# Side-chain substitutions in a nanobody against a DUF1844 protein

The target is a DUF1844 domain-containing protein from an Ignavibacteria bacterium.

Target sequence: MTEMAEKKIHQAMFLQLILQYQTTAMIGMGKIKNPMTDKIEREMDHAKFSIDMLDMLKSKTNGNLESDEEKFLDQILRDLKLNYVEESGKDKTSSKSENDKTETKSADFEGEKSAE

Starting nanobody: QVQLQESGGGLVQAGGSLRLSCVASGRISSNTTWVWFRQAPGKERKFVAAILGDITVYAESVKGRFTISRDNAKNTVHLQMNSLKPEDTAVYYCHSLDFDYGADYWGKGTQVTVSS

Co-folded model of the target and the binder:
């Protein structure tokens, strides 16, 4: 396999990896069924791990992505983080509904908010 | 519940063009990630192109030759394949990952064969 062919294969593998973590995050947030159990199973820690892995990939590839790849990863990260915050709010709302109280400061998960 | 159906595959000479279509039979939100993959005989499935909103991304091996597009009114995604090469020979699969409806769908594939 030539060096050029390897780079093309690695680029496609990278995009597939991004899509895999997107899917895993959505499974963990209960947005789609777990394919192994065929059930909606919320595991918010697994969703967070998948989002953190994509953040890590963004950081480690900084300055090394084509413009379209960077935009693609950025959009996926934005969508996942927004959904993660929304889903985390549902957990606190469910807890609040059971206790008829809210005891959390749920607005600070996204580090991007601190930049404003 | 939602089914994806690919069409437009076939036999074509090198240098020719084909247009693949993927039609969803149910509701797909505007915030879905549409992906084309391809799988050559005896090989693993490989990323070809994706579209999410206005953002498109392509495997390097198809950049400048393939164009992914979406027709929201028809719940259809297209892959325009120009300047086809024998190495583009594969079964092409459509994939949809929908954030709003929480769905992960795959089509059954359509064969593309490029003769030299």
């Amino acid at each position: 396999m030539t060096e050029m062919a390897e780079k093309k294969i690695h680029q496609a593998m990278f995009l597939q990896l991004i899509l895999q973590y997107q899917t895993t995050a959505m499974i963990g947030m209960g947005k789609i069924k777990n394919p192994m159990t065929d059930k909606i199973e919320r595991e918010m820690d697994h969703a967070k791990f998948s989002i953190d892995m994509l953040d890590m990939l963004k950081s480690k590839t900084n300055g090394n992505l084509e413009s379209d790849e960077e935009k693609f990863l950025d959009q996926i990260l934005r969508d996942l983080k927004l959904n993660y915050v929304e889903e985390s709010g549902k957990d606190k709302t469910s807890s609040k509904s059971e206790n008829d109280k809210t005891e959390t400061k749920s607005a600070d998960f996204e580090g991007e908010k601190s930049a404003e | 519940q939602v089914q994806l159906q690919e069409s437009g595959g076939g036999l074509v000479q090198a240098g020719g063009s084909l247009r693949l279509s993927c039609v969803a039979s149910g509701r797909i939100s505007s915030n879905t990630t549409w992906v084309w993959f391809r799988q050559a005989p005896g090989k693993e499935r490989k990323f070809v192109a994706a579209i999410l909103g206005d953002i498109t991304v392509y495997a390097e091996s198809v950049k400048g030759r393939f164009t992914i597009s979406r027709d929201n009114a028809k719940n259809t995604v297209h892959l325009q394949m120009n300047s086809l090469k024998p190495e583009d020979t594969a079964v092409y699969y459509c994939h949809s990952l929908d954030f709003d409806y929480g769905a992960d769908y795959w089509g059954k594939g359509t064969q593309v064969t490029v003769s030299s």

The site is mostly helical. Target Leu15, Leu19 and Phe72 form a hydrophobic patch that meets the nanobody's framework, CDR1 and CDR2, with hydrogen bonds and a salt bridge around it. CDR3 covers target Met26, Asp79 and Leu80 and reaches a loop carrying Lys31 and Ile32. Numbering is sequential along each chain, with no antibody scheme.

All structures and changes in binding described here are computed, and none has been measured. Each mutant is built from and compared with the working design, meaning the best sequence so far.

## Thr33 to Glu

Changing Thr33 to Glu in CDR1 weakens the modelled interaction. The threonine hydrogen-bonds to target Gln22 and rests against Phe72. The mutant cannot be placed reliably, so its contacts are unknown, but a longer, charged side chain may be unwelcome beside that aromatic ring.

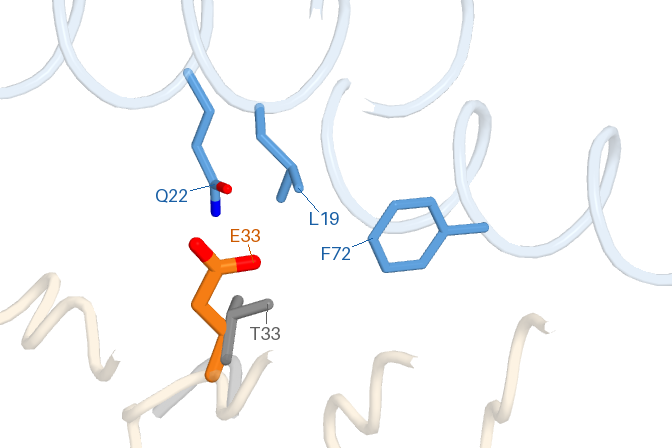
Thr33 to Glu, overlaid on the earlier pose, with the old side chain gray, the new one orange, and target Leu19, Gln22 and Phe72 blue. Each close-up shows one of several predicted models, with close polar atoms joined by dashes; only those that persist from model to model count as bonds in the text.

## Asp104 to Gly

With Asp104 to Gly in CDR3, the modelled interaction gets weaker. The aspartate lies against target Ile32, and glycine has no side chain to take its place. That loss is a plausible cause, although the mutant's position is too uncertain to confirm it.

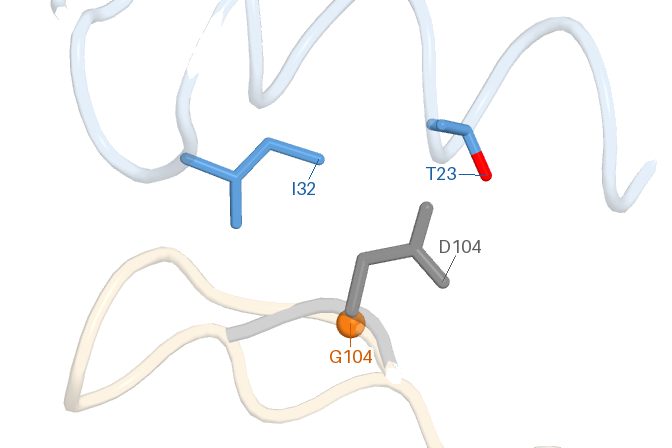
Asp104 to Gly, overlaid on the earlier pose, with target Thr23 and Ile32.

## Asp98 to Asn

Asp98 to Asn in CDR3 gives a weaker predicted interaction. The aspartate only grazes target Met26, and the mutant has no dependable structure, so the contacts do not explain the result.

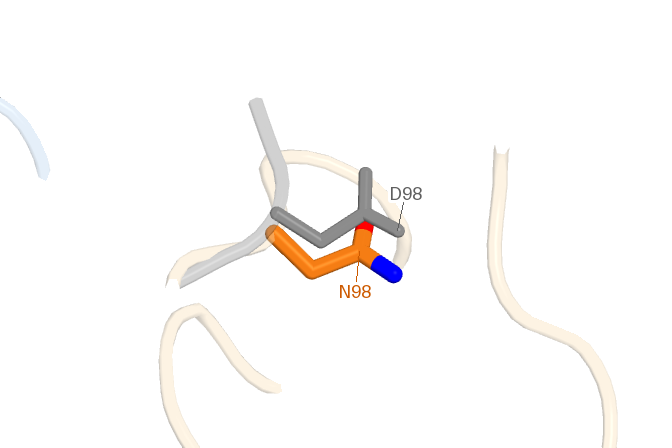
Asp98 to Asn, overlaid on the earlier pose, with no target residue near enough to draw.

## Asp104 to Asn

The modelled interaction weakens on changing Asp104 to Asn. Asparagine keeps the size and polarity of the side chain touching target Ile32 while dropping its charge. No trustworthy complex emerges, but neutralizing this position seems insufficient to help.

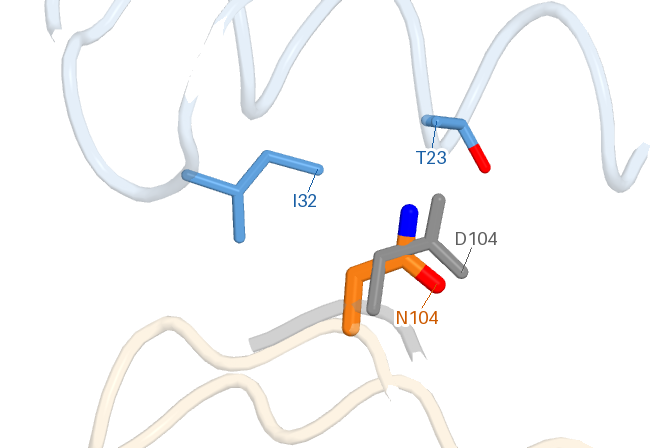
Asp104 to Asn, with target Thr23 and Ile32.

## Phe99 to Trp

Phe99 to Trp in CDR3 makes the computed interaction weaker. Phenylalanine fits against target Met26, Asp79 and Leu80. Where the tryptophan would sit is unresolved, though its rigid double ring may be too bulky for that space.

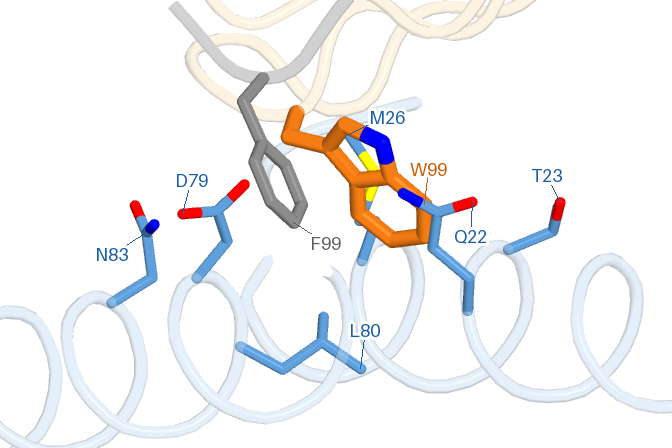
Phe99 to Trp, overlaid on the earlier pose, with target residues including Met26, Asp79 and Leu80.

## Tyr101 to Phe

Predicted binding is weaker after Tyr101 to Phe, which removes a hydroxyl from CDR3. The tyrosine makes only marginal contact with target Lys31, and the mutant's placement is uncertain, leaving the cause unclear.

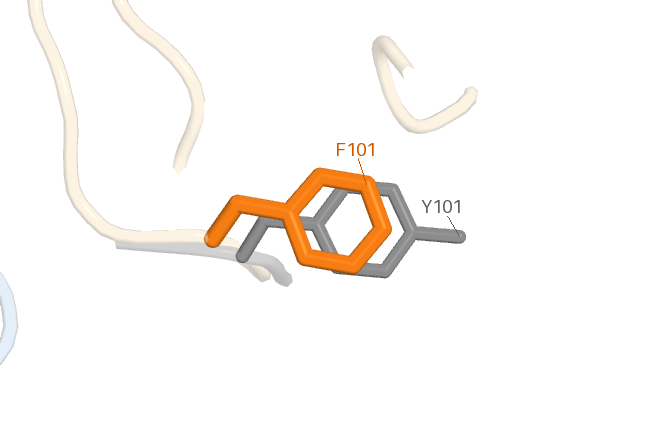
Tyr101 to Phe, with no target residue near enough to draw.

## Val57 to Leu

Val57 to Leu in CDR2 weakens the modelled interaction. Valine nestles among target Leu15, Asp68 and Phe72. The new contacts cannot be established, but leucine is also hydrophobic, so its extra length or different branching may be the problem.

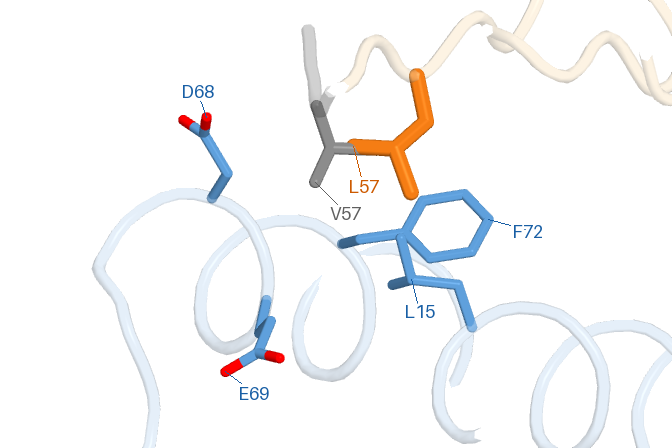
Val57 to Leu, with target Leu15, Asp68, Glu69 and Phe72.

## Leu52 to Ile

The computed interaction gets weaker with Leu52 to Ile in CDR2. Leucine leans on target Gln75. Moving the branch closer to the backbone might spoil that fit, though there is no reliable model of the mutant to check.

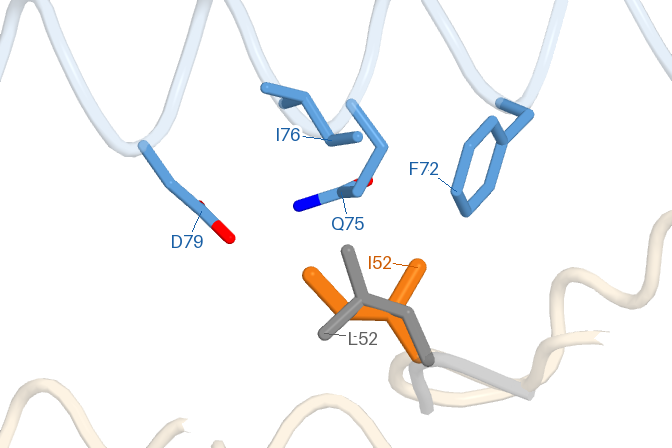
Leu52 to Ile, with target Phe72, Gln75, Ile76 and Asp79.

## Phe99 to Met

Phe99 to Met makes the modelled interaction much stronger, and this mutant replaces the starting sequence as the working design. Methionine touches the same target residues as phenylalanine: Met26, Asp79 and Leu80.

Since the partners are unchanged, the gain may lie in the quality of the fit. A slim, flexible side chain can follow a surface that a flat ring cannot, which would also account for the result with tryptophan.

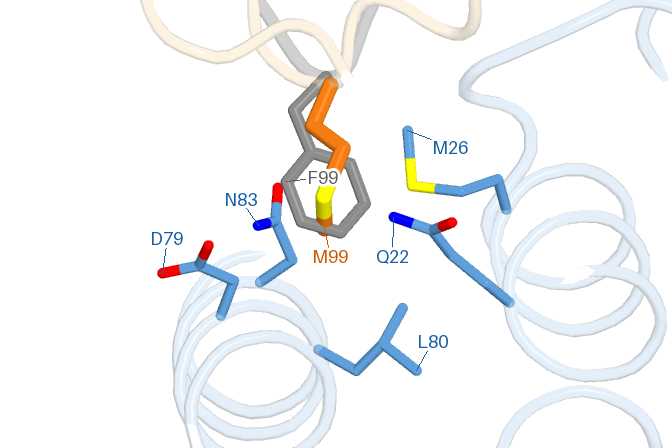
Phe99 to Met, with target Gln22, Met26, Asp79, Leu80 and Asn83.

## Ala103 to Gly

Ala103 to Gly in CDR3 strengthens the predicted interaction and is carried forward with Met99. Alanine scarcely reaches target Ile32, whereas glycine forms a backbone-to-backbone hydrogen bond with target Lys31.

The effects spread along CDR3. Nanobody Met99 gains a backbone hydrogen bond to target Lys31 and contacts with Gln22 and Asn83, while nanobody Leu97 loses contact with target Ile32. Glycine allows backbone angles that other residues disfavor, and probably lets CDR3 settle against the target loop.

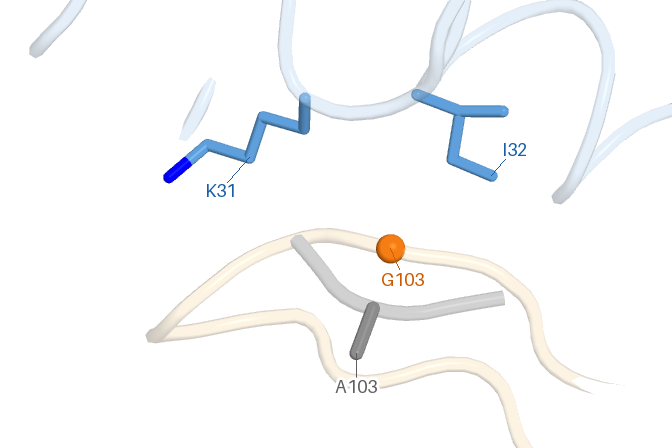
Ala103 to Gly, with target Lys31 and Ile32.

## Asp104 to Ala

The modelled interaction gets stronger with Asp104 to Ala, which joins the working design. Both residues touch target Ile32, but a methyl group should suit that hydrocarbon neighbor better than a carboxylate does.

A preference for a small nonpolar side chain also fits the earlier mutants, as glycine offers nothing to pack and asparagine remains polar. Those were made in the starting sequence, however, so the comparison is imperfect.

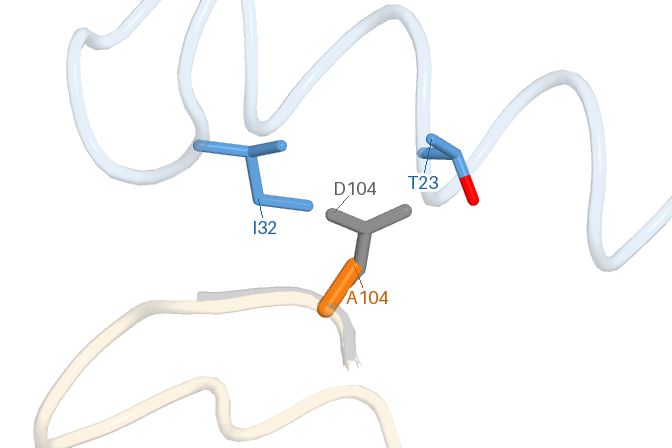
Asp104 to Ala, with target Thr23 and Ile32.

## Gly102 to Tyr

Gly102 to Tyr in CDR3 leaves the computed interaction far weaker. Glycine just brushes target Lys31, while tyrosine lies against Met26 and Lys31 and hydrogen-bonds to Lys31 and Asn83.

However, nanobody Met99 and Gly103 both lose their backbone hydrogen bonds to target Lys31, and Met99 parts from target Asn83. The large ring appears to win its own contacts by disrupting a more valuable arrangement.

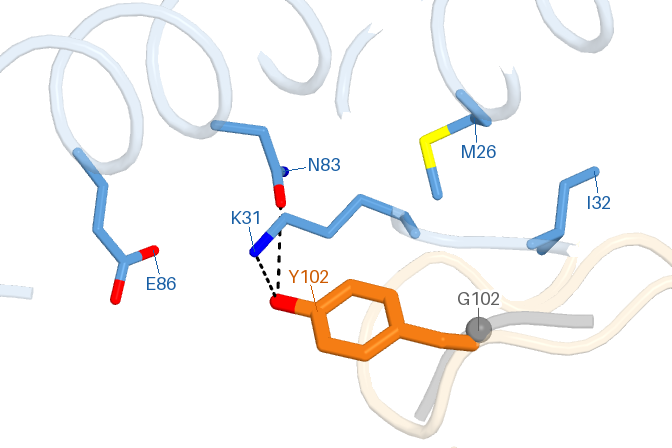
Gly102 to Tyr, with target Met26, Lys31, Ile32, Asn83 and Glu86.

## Leu52 to Phe

Changing Leu52 to Phe weakens predicted binding. The ring keeps leucine's contact with target Gln75 and adds Ile76 and Asp79, but nanobody Met99 no longer touches target Asn83. Because Met99 also rests on Asp79, the added bulk may disturb its fit.

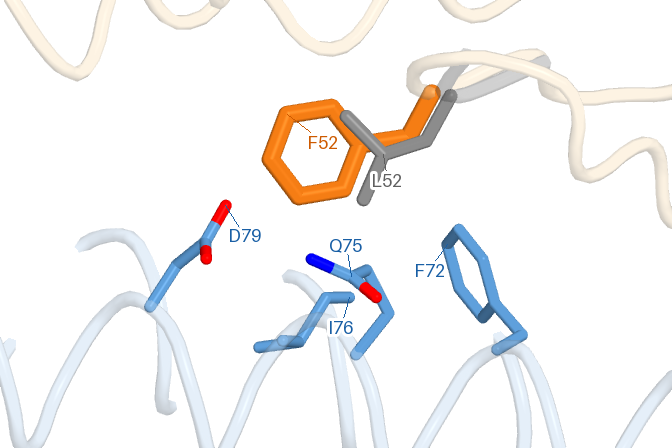
Leu52 to Phe, with target Phe72, Gln75, Ile76 and Asp79.

## Val57 to Met

Val57 to Met produces a much weaker modelled interaction. In the working design, valine touches target Asp68 and Phe72, whereas methionine touches Leu15 and Phe72. Nanobody Tyr58 and Glu60 lose their backbone hydrogen bonds to target Gln11, and Met99 loses its bond to target Lys31. As with leucine, the side chain may be too long, here shifting the nanobody enough to affect distant contacts.

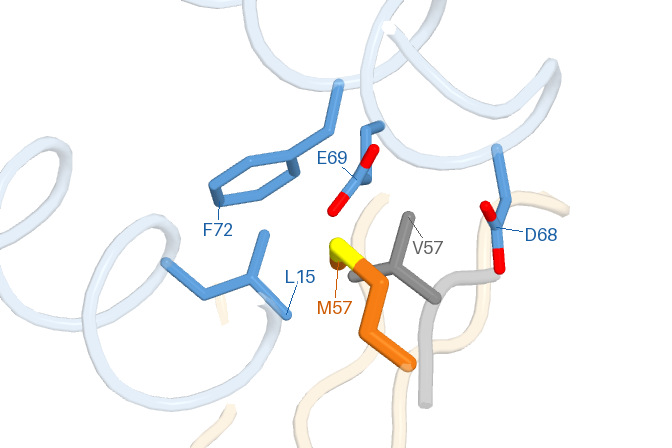
Val57 to Met, with target Leu15, Asp68, Glu69 and Phe72.

## Ile55 to Thr

With Ile55 to Thr in CDR2, the modelled interaction is essentially unchanged, and the working design keeps isoleucine. Threonine holds on to target Lys71 and Phe72 but gives up Gln75, suggesting that this last contact contributes little.

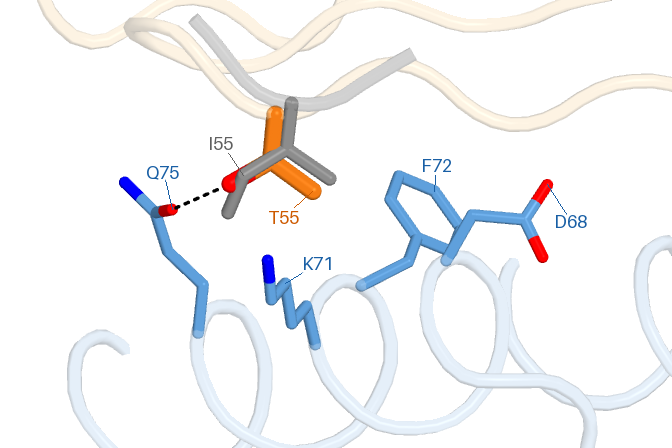
Ile55 to Thr, with target Asp68, Lys71, Phe72 and Gln75.

## Tyr58 to Trp

Tyr58 to Trp in CDR2 makes the predicted interaction weaker. Both residues hydrogen-bond to target Gln11 through the backbone, so the contacts offer no explanation.

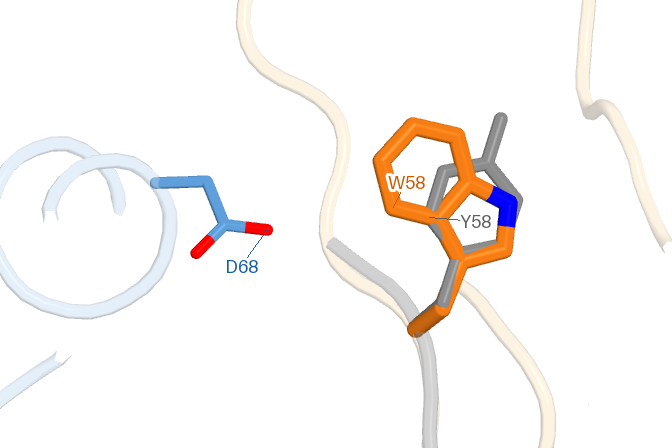
Tyr58 to Trp, with target Asp68.

## The resulting design

The best design combines Phe99 to Met, Ala103 to Gly and Asp104 to Ala, all in CDR3. Its interface is modelled with confidence, and its predicted interaction is far stronger than that of the starting nanobody.

Final nanobody: QVQLQESGGGLVQAGGSLRLSCVASGRISSNTTWVWFRQAPGKERKFVAAILGDITVYAESVKGRFTISRDNAKNTVHLQMNSLKPEDTAVYYCHSLDMDYGGAYWGKGTQVTVSS

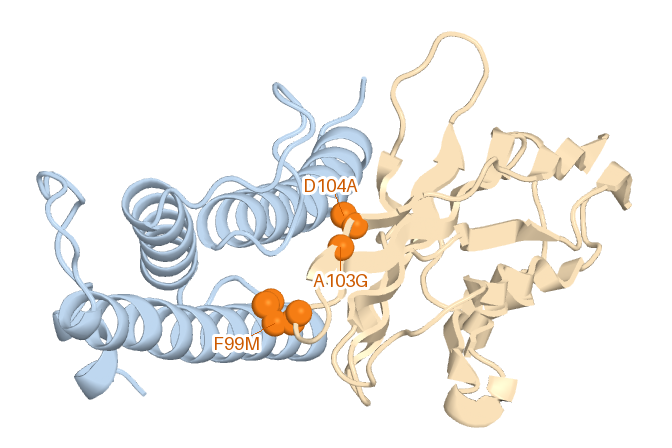
The whole final complex, with the target pale blue, the nanobody pale orange and the side chains that differ from the start as orange spheres.

## What this target wants from a binder

The predictions favor hydrophobic packing on the helices, held by backbone hydrogen bonds. Nanobody Val35 and Phe47 cover target Leu19, while Thr33, Ala50, Ile55 and Val57 surround target Phe72. The backbones of nanobody Arg45 and Phe47 bond to target Gln16, and those of Tyr58 and Glu60 to target Gln11. Nanobody Lys63 forms a salt bridge with target Asp68.

In CDR3, the models prefer a flexible hydrophobic methionine at 99, glycines at 102 and 103 beside target Lys31, and a small nonpolar alanine at 104 against target Ile32. In CDR2, they prefer leucine at 52 and a short valine at 57, while 55 accepts isoleucine or threonine.

The predictions argue against aromatic rings at 52, 99 and 102, longer side chains at 57, and glutamate at 33. They also favor keeping Tyr58, Asp98 and Tyr101, for reasons the contacts do not reveal. Extra side-chain contacts appear to be a poor trade when they cost the backbone hydrogen bonds to target Gln11 or Lys31.